Nanobody designs against ribonuclease VapC, one round of mutations at a time

The target is ribonuclease VapC from Gammaproteobacteria, possibly one domain of the full protein: MLVDTDVLIWSFRGRESARAAIDEASPVALSIITYMELVQGVHNKVELQRLRASIRTQDWQIAGLTEEVGARATTYVEAYALSDGLGLADALIAATATLRGDALLTGNTRHYRCIPGLVLVSYVPD
The binder is a nanobody, numbered sequentially along the chain shown, and this is the starting design: QVQLVESGGGLVQAGGSLRLSCAASGRTDRLLGMGWFRQAPGKEREFVAVVFFLFGMTDYAHSVKGRFTISRDNAKNTVYLQMNSLKPEDTAVYYCAVRALYSSFEIQTYWGQGTQVTVSS

Co-folded model of the target and the binder:
Amino acid sequence: MLVDTDVLIWSFRGRESARAAIDEASPVALSIITYMELVQGVHNKVELQRLRASIRTQDWQIAGLTEEVGARATTYVEAYALSDGLGLADALIAATATLRGDALLTGNTRHYRCIPGLVLVSYVPD
Amino acid sequence: QVQLVESGGGLVQAGGSLRLSCAASGRTDRLLGMGWFRQAPGKEREFVAVVFFLFGMTDYAHSVKGRFTISRDNAKNTVYLQMNSLKPEDTAVYYCAVRALYSSFEIQTYWGQGTQVTVSS
């Protein structure tokens, strides 16, 4: 299952419900977009090393940007950016999920419901 | 987007203590850190303290290190600033700030309205 950035942030902030949702989503993958967003959130190289170690220890896969992901994300942006406010990062994450045949675990289902064929698994922090 | 509400400011004598609170509400799913800045009249806004959320690291301005402690309550999206051994030079408007990663690749900073802290001699 592809795990969205917001669920991972909740898990790193110590929400046990987010950790449980990620555990239920195994095998876990994340878009390289999500990885880069997390890297922007670290304070220094020590935290970057801890982030990389966490991914390695959990055996989370990072899905890269392929030409096909870029092309599909482009069609999503053309179709939904004006009508639904679909953002660039969300389009790339959604294209990664649909091309892999993965469901997307997210707390922001409203961001993605415009995308046909994308299976959403909702996380609600409690 | 995110809204920040500070509380706990007031008037205190030198050597006294205050505890500031900042509660985040609205969109809180993408918060990466929260902290405090202060601005005295006629001065630039200056950094006071921050907590980073991914791994819990904290940082402080040299002028407050050892006297101020930042802490967080993850369940309530709230940070606290415990201010001990207050000095007249700590008199300022204290602003809560949050770093957020909303729907773009760019980290944005959001500010509270501020709370006045006055330390009398």

Everything that follows, structures and effects on binding alike, was computed by a structure prediction model, and none of it has been tested by experiment.

1. The first design carried F53W in CDR2, the second of the nanobody's three binding loops. In the starting design, which served as the template, F53 packed against R13 of the target. The mutation kept an aromatic side chain there but made it larger. The F53W variant was predicted to show weaker binding than the template, so the template stayed as it was. The model did not place the new side chain reliably, so its contacts can't be read. One plausible reason is size: tryptophan may have been too bulky for the space beside R13.

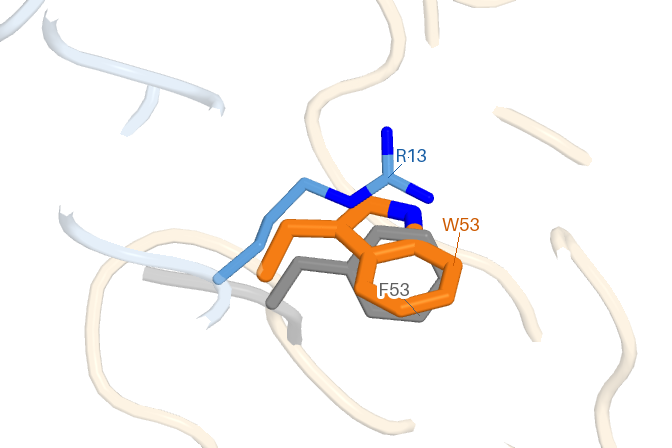
Close-up of F53W beside target residue R13, with the old side chain in gray, the new one in orange and the target's residues in blue. Dashes in these pictures mark polar contacts in a single prediction; a bond that most other predictions lack is treated as absent in the text.

2. The next design carried F55A, two positions further along CDR2. In the template, F55 lay against four target residues: F12, E47, R50 and L51. Alanine keeps only a stub of that side chain. Quick pass on F55A: it was predicted to hurt binding, and the template was kept. Here too the model gave no dependable placement for the new residue. The likely reason is lost contact area, since a methyl group can't cover the surface that a phenylalanine ring covers.

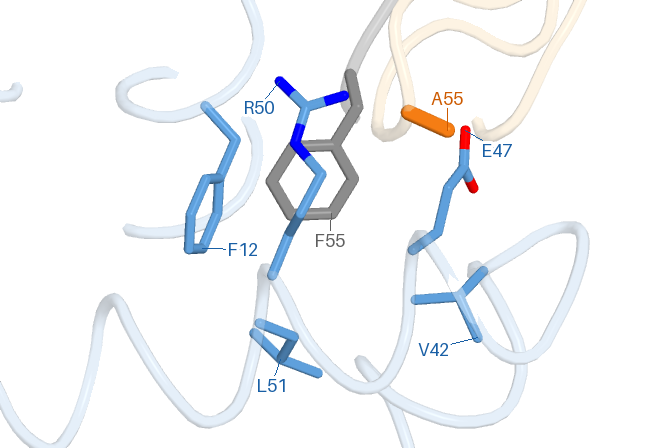
Close-up of F55A, with the variant laid onto the earlier design's pose, near target residues F12, V42, E47, R50 and L51.

3. We then moved to CDR3, the third loop, with S104R. In the template, S104 only grazed E37 of the target. The mutation put a long, positively charged side chain in place of a small polar one. Carrying S104R, the binder was predicted to bind about as well as the template, which therefore stayed in place. R104 formed salt bridges with the target's D4, E37 and D90, hydrogen-bonded to T5 and Y112, and packed on E37 and A89. The binder's F105 also picked up packing on M36 and E37. Elsewhere, though, the binder's D29 lost its hydrogen bond to N108, and N74 lost one to the backbone of R13. Those losses may have offset the new contacts.

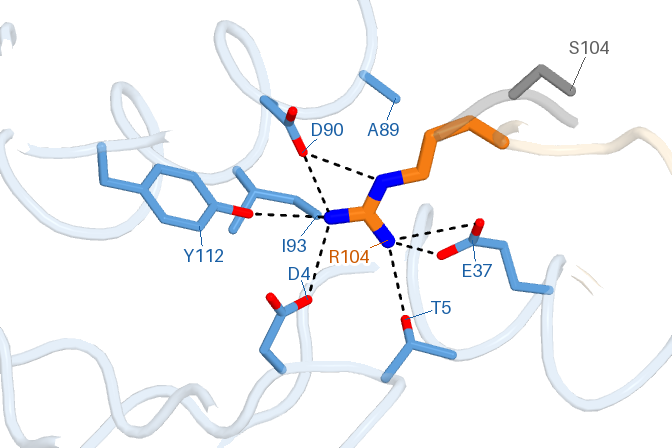
Close-up of S104R with target residues D4, T5, E37, A89, D90, I93 and Y112.

4. This design carried two mutations together, D29S/M57S. D29 sits in CDR1, the first loop. In the template it packed on the target's D6 and W10 and hydrogen-bonded to N108, but it also held its negative charge close to that of D6. M57, in CDR2, packed on N44 and E47. The D29S/M57S variant was predicted to show stronger binding than the template, and it became the new template. S29 now made only light contact with D6, I9, W10 and N108. S57 hydrogen-bonded to E47 through both its backbone and its side chain. Relief of the like charges at D6 or the new bonds to E47 could each have helped, but with two mutations made at once, the gain could not be divided between them.

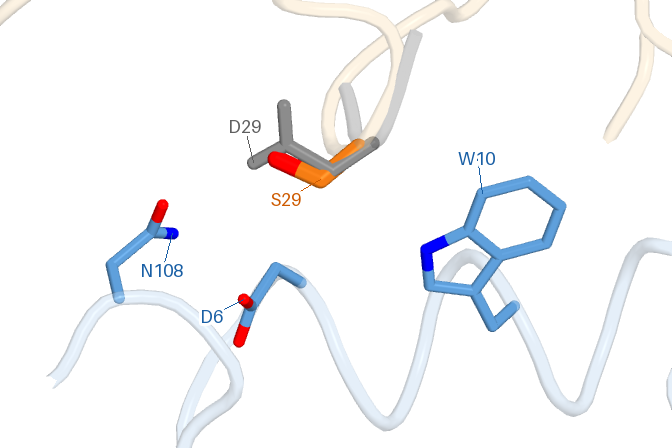
Close-up of D29S with target residues D6, W10 and N108.

5. Next came F52Y, again in CDR2. In the template, F52 packed on H43 of the target. Tyrosine keeps the ring and adds a hydroxyl group. Quick pass on F52Y: it was predicted to hurt binding, so the template did not change. Yet Y52 kept its packing on H43 and gained a hydrogen bond to it. The only loss the model showed was elsewhere, where the binder's F105 no longer packed on E37. These contacts don't really explain the result.

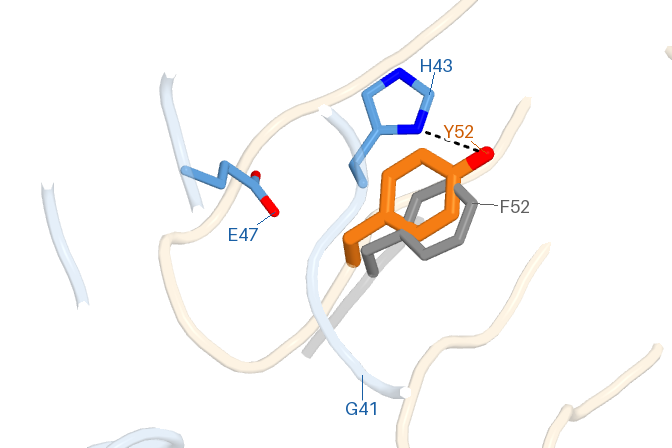
Close-up of F52Y with target residues G41, H43 and E47.

6. The following design was another pair, L31Q/D59H. L31, in CDR1, lightly touched the target's I9 and R13 in the template. D59, in CDR2, lightly touched H43. One mutation swapped a greasy side chain for a polar one, and the other swapped an acid for a histidine. Carrying L31Q/D59H, the binder was predicted to bind worse than the template, which was retained. Neither new side chain was placed with any confidence, so there were no contacts to reason from. Nor could we tell which mutation did the damage, or whether both did.

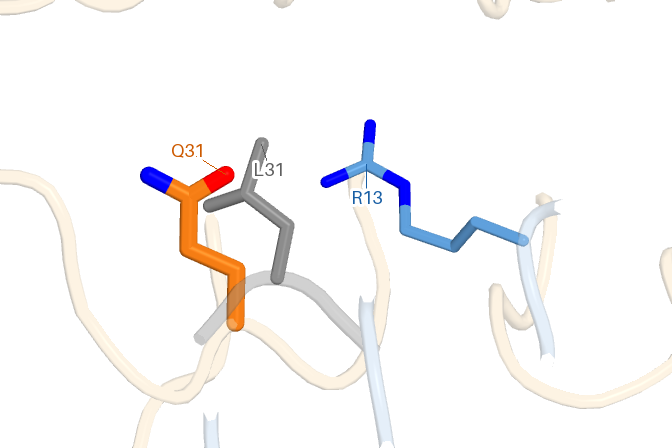
Close-up of L31Q with target residue R13.

7. We returned to CDR1 with R30Y. In the template, R30 formed a salt bridge with E37 of the target. Tyrosine gives up that charge and offers an aromatic ring with a hydroxyl. The R30Y variant was predicted to show stronger binding than the template, and it was carried forward as the new one. Y30 packed on the target's T5, D6 and N108 and hydrogen-bonded to N108, while its neighbor S29 gained a hydrogen bond to W10. The likely reason is that tyrosine could both pack and hydrogen-bond, which more than made up for the lost salt bridge.

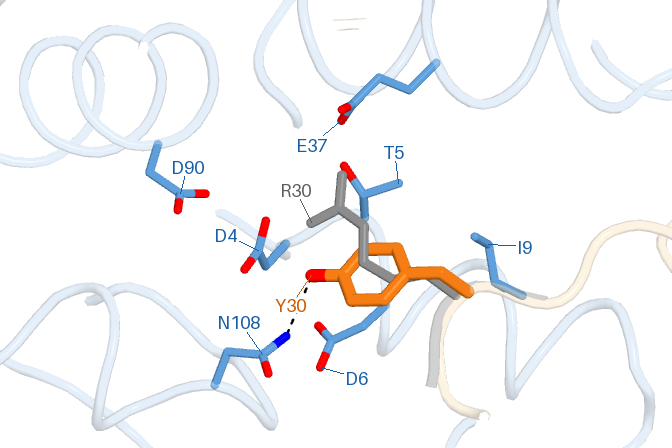
Close-up of R30Y with target residues D4, T5, D6, I9, E37, D90 and N108.

8. The next design carried L54F in CDR2. L54 packed on the target's I9, F12 and G41 in the template. Phenylalanine is also greasy, but larger and aromatic. Quick pass on L54F: it was predicted to be neutral for binding, and the template stayed. F54 kept all three contacts and added L38 and V42. The binder's Y30 gained packing on I9 but lost it on N108, and F55 no longer packed on V42. The extra reach of the larger side chain was probably balanced by those small losses nearby.

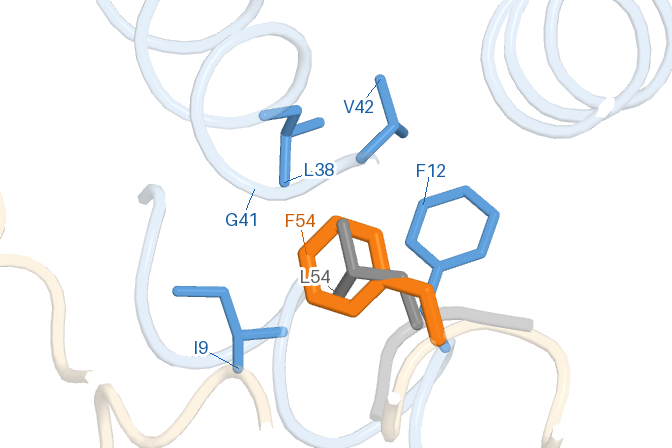
Close-up of L54F with target residues I9, F12, L38, G41 and V42.

9. Then came a pair spanning two loops, F55V/L101S. In the template, F55 packed on the target's F12, V42, E47, R50 and L51. L101, in CDR3, packed on E37. Both mutations made the side chain smaller, and the second also made it polar. Carrying F55V/L101S, the binder was predicted to bind far worse than the template, so the template was kept. The model placed neither new residue reliably. Lost packing is the natural suspicion, but this design alone can't say how much of the drop belongs to each position.

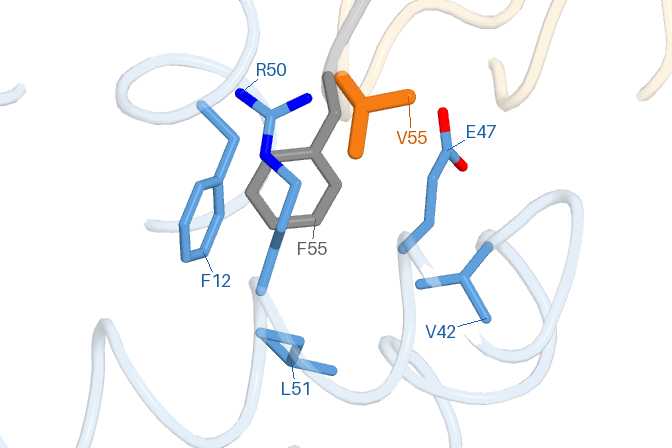
Close-up of F55V, with the variant laid onto the earlier design's pose, near target residues F12, V42, E47, R50 and L51.

10. This design carried S29D, which put the starting residue back at position 29, now alongside S57 and Y30. In the template, S29 packed on W10 of the target and hydrogen-bonded to it. The S29D variant was predicted to show weaker binding than the template, and it was not carried forward. D29 still packed on W10 and gained a hydrogen bond to N108, but its charge again lay close to that of D6. Y30 also lost its packing on N108. Repulsion between the two acids is the likely reason. The result also suggests that the serine at 29 contributed to the earlier paired gain, though the share due to S57 remains unknown.

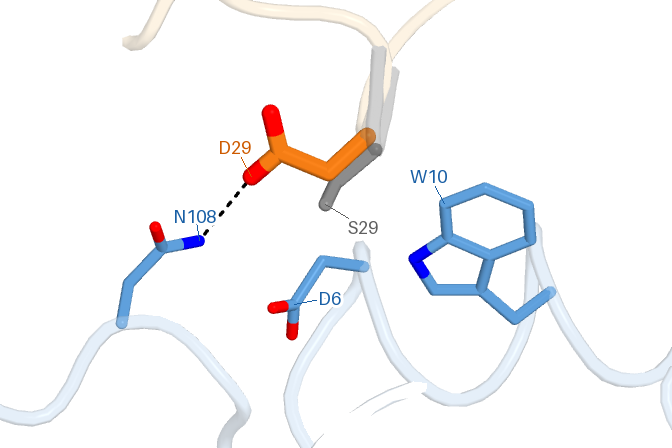
Close-up of S29D with target residues D6, W10 and N108.

11. Position 53 came up again, this time with F53L. F53 still packed on R13 of the target in the template. Leucine is greasy too, but smaller and without a ring. Quick pass on F53L: it was predicted to help binding, and it became the new template. L53 kept the packing on R13. The binder's N74 regained its side-chain hydrogen bond to the backbone of R13, and F105 gained packing on M36. Together with the tryptophan result, this suggests that a more compact side chain suits the spot.

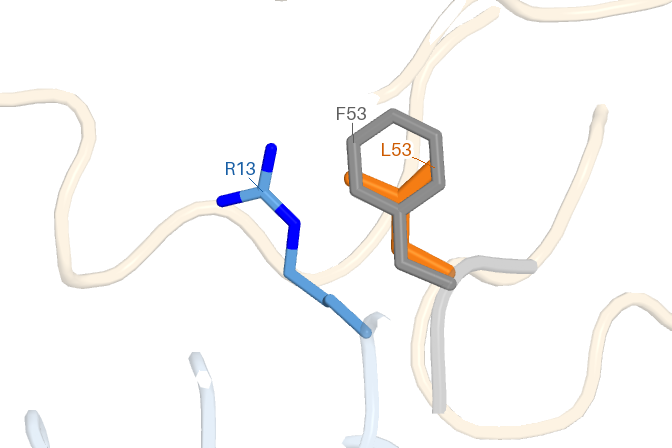
Close-up of F53L with target residue R13.

12. Next was L101G in CDR3. In the template, L101 packed on E37 of the target. Glycine removes the side chain altogether. Carrying L101G, the binder was predicted to bind far worse than the template, which stayed. G101 made no steady contact with the target. Further away, T28 lost its backbone hydrogen bond to R13, and S29 lost both its packing on W10 and its hydrogen bond to it. The binder's R72 also came close to R13, another positive charge, while S57 gained a hydrogen bond to H43. Without the leucine side chain, this part of the interface probably lost an anchor.

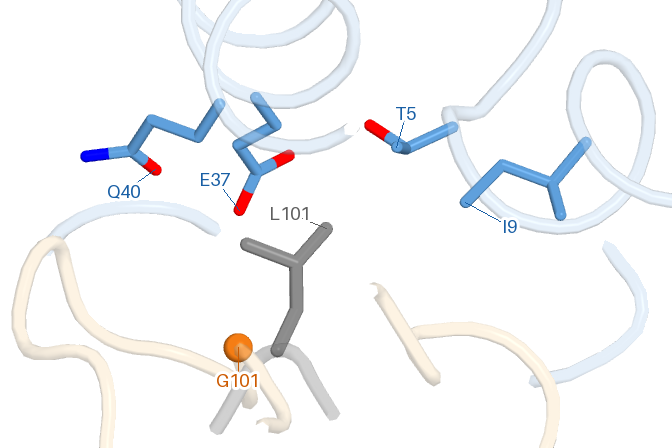
Close-up of L101G with target residues T5, I9, E37 and Q40.

13. One position back in the same loop, the next design carried A100T. A100 had no steady contact with the target in the template. Threonine is slightly larger and adds a hydroxyl. The A100T variant was predicted to show binding on par with the template, so nothing was carried forward. T100 made no steady contact either, which fits a position that takes no direct part in the interface.

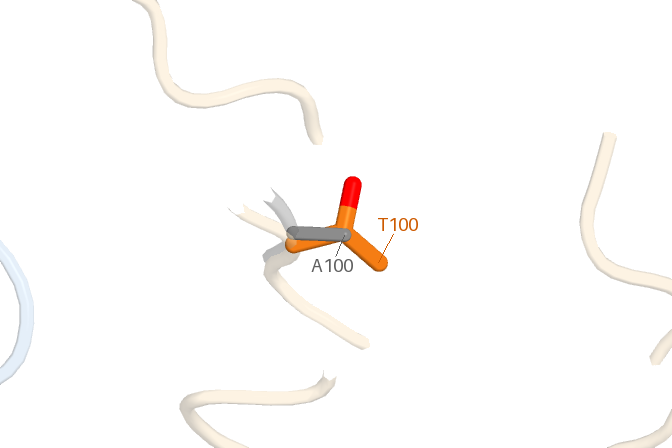
Close-up of A100T, where no target residue is close enough to be drawn.

14. Still in CDR3, we came to F105A. In the template, F105 packed on the target's I33, M36 and E37, and its backbone hydrogen-bonded to Q40. Alanine removes the whole ring. Quick pass on F105A: it was predicted to be neutral for binding, and the template remained. A105 kept some packing on E37 and kept the backbone hydrogen bond to Q40, but lost I33 and M36. The surviving backbone bond, which doesn't depend on the ring, may be what matters most here.

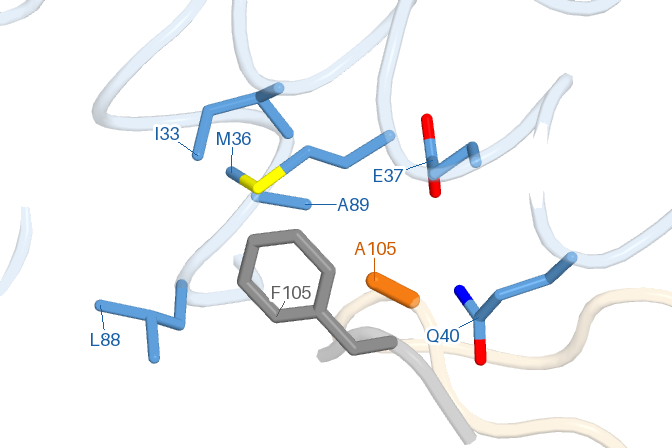
Close-up of F105A with target residues I33, M36, E37, Q40, L88 and A89.

15. This design carried F52G, back in CDR2. F52 packed on H43 of the target in the template, and glycine leaves no side chain to do so. Carrying F52G, the binder was predicted to bind like the template, and the template was left unchanged. G52 only brushed E47. The binder's L54 gained packing on R13, while F105 lost its packing on E37. The phenylalanine's packing on H43 was probably worth little.

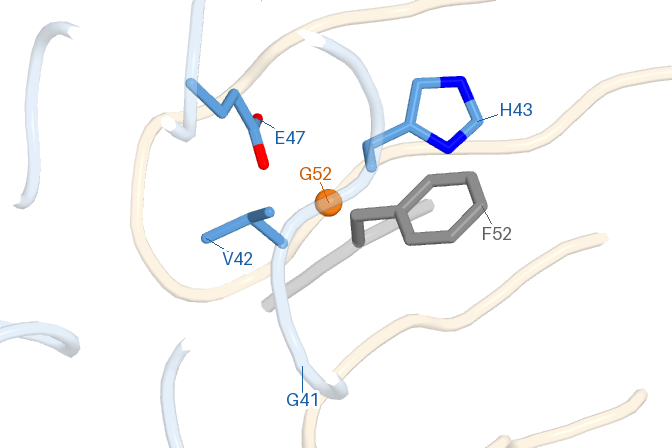
Close-up of F52G with target residues G41, V42, H43 and E47.

The best design overall was therefore the one that came out of the F53L round, with D29S, R30Y, F53L and M57S relative to the start. It was predicted to bind far better than the starting design, with moderate confidence in the modelled interface: QVQLVESGGGLVQAGGSLRLSCAASGRTSYLLGMGWFRQAPGKEREFVAVVFLLFGSTDYAHSVKGRFTISRDNAKNTVYLQMNSLKPEDTAVYYCAVRALYSSFEIQTYWGQGTQVTVSS

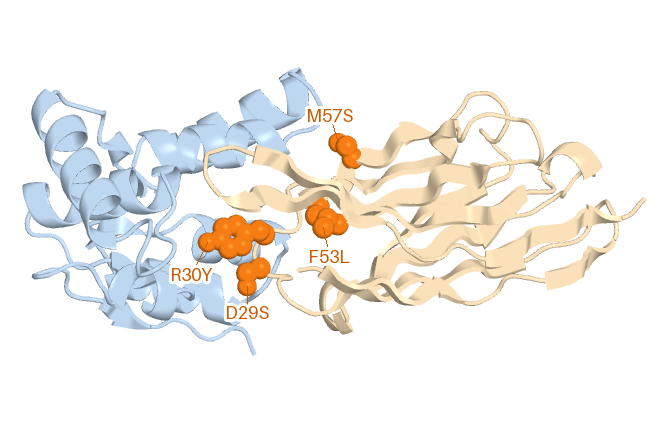
The whole complex, with the target in pale blue, the binder in pale orange, and the side chains that differ from the start shown as orange spheres.

So what does this target want from a binder? The predictions favor two greasy anchors above all. Position 55 appears to need a large aromatic side chain to cover the target's F12, V42, E47, R50 and L51. Alanine was predicted to be worse there, and valine much worse, though valine came paired with L101S. Position 101 favors leucine against E37, since glycine alone was predicted to cost a great deal.

Around those anchors, the predictions favor fitting the local chemistry. Near D6, position 29 should be small and uncharged, and an acid is best avoided. Position 30 did better with tyrosine, which packs and hydrogen-bonds by N108, than with arginine and its salt bridge to E37. Against R13, position 53 favored leucine over phenylalanine, and tryptophan looked too large. Serine at 57 hydrogen-bonds to E47 and may help, but it was never tested apart from D29S.

Other positions looked more forgiving. Position 54 took either leucine or phenylalanine, 100 took threonine, 104 took arginine, and 105 took alanine while its backbone still held Q40. Position 52 tolerated glycine but not tyrosine, for reasons the contacts don't show. L31 and D59 are best left alone until each has been tested separately. The broader lesson is that new hydrogen bonds and salt bridges did not reliably improve the prediction, while losing a well-packed anchor looked costly.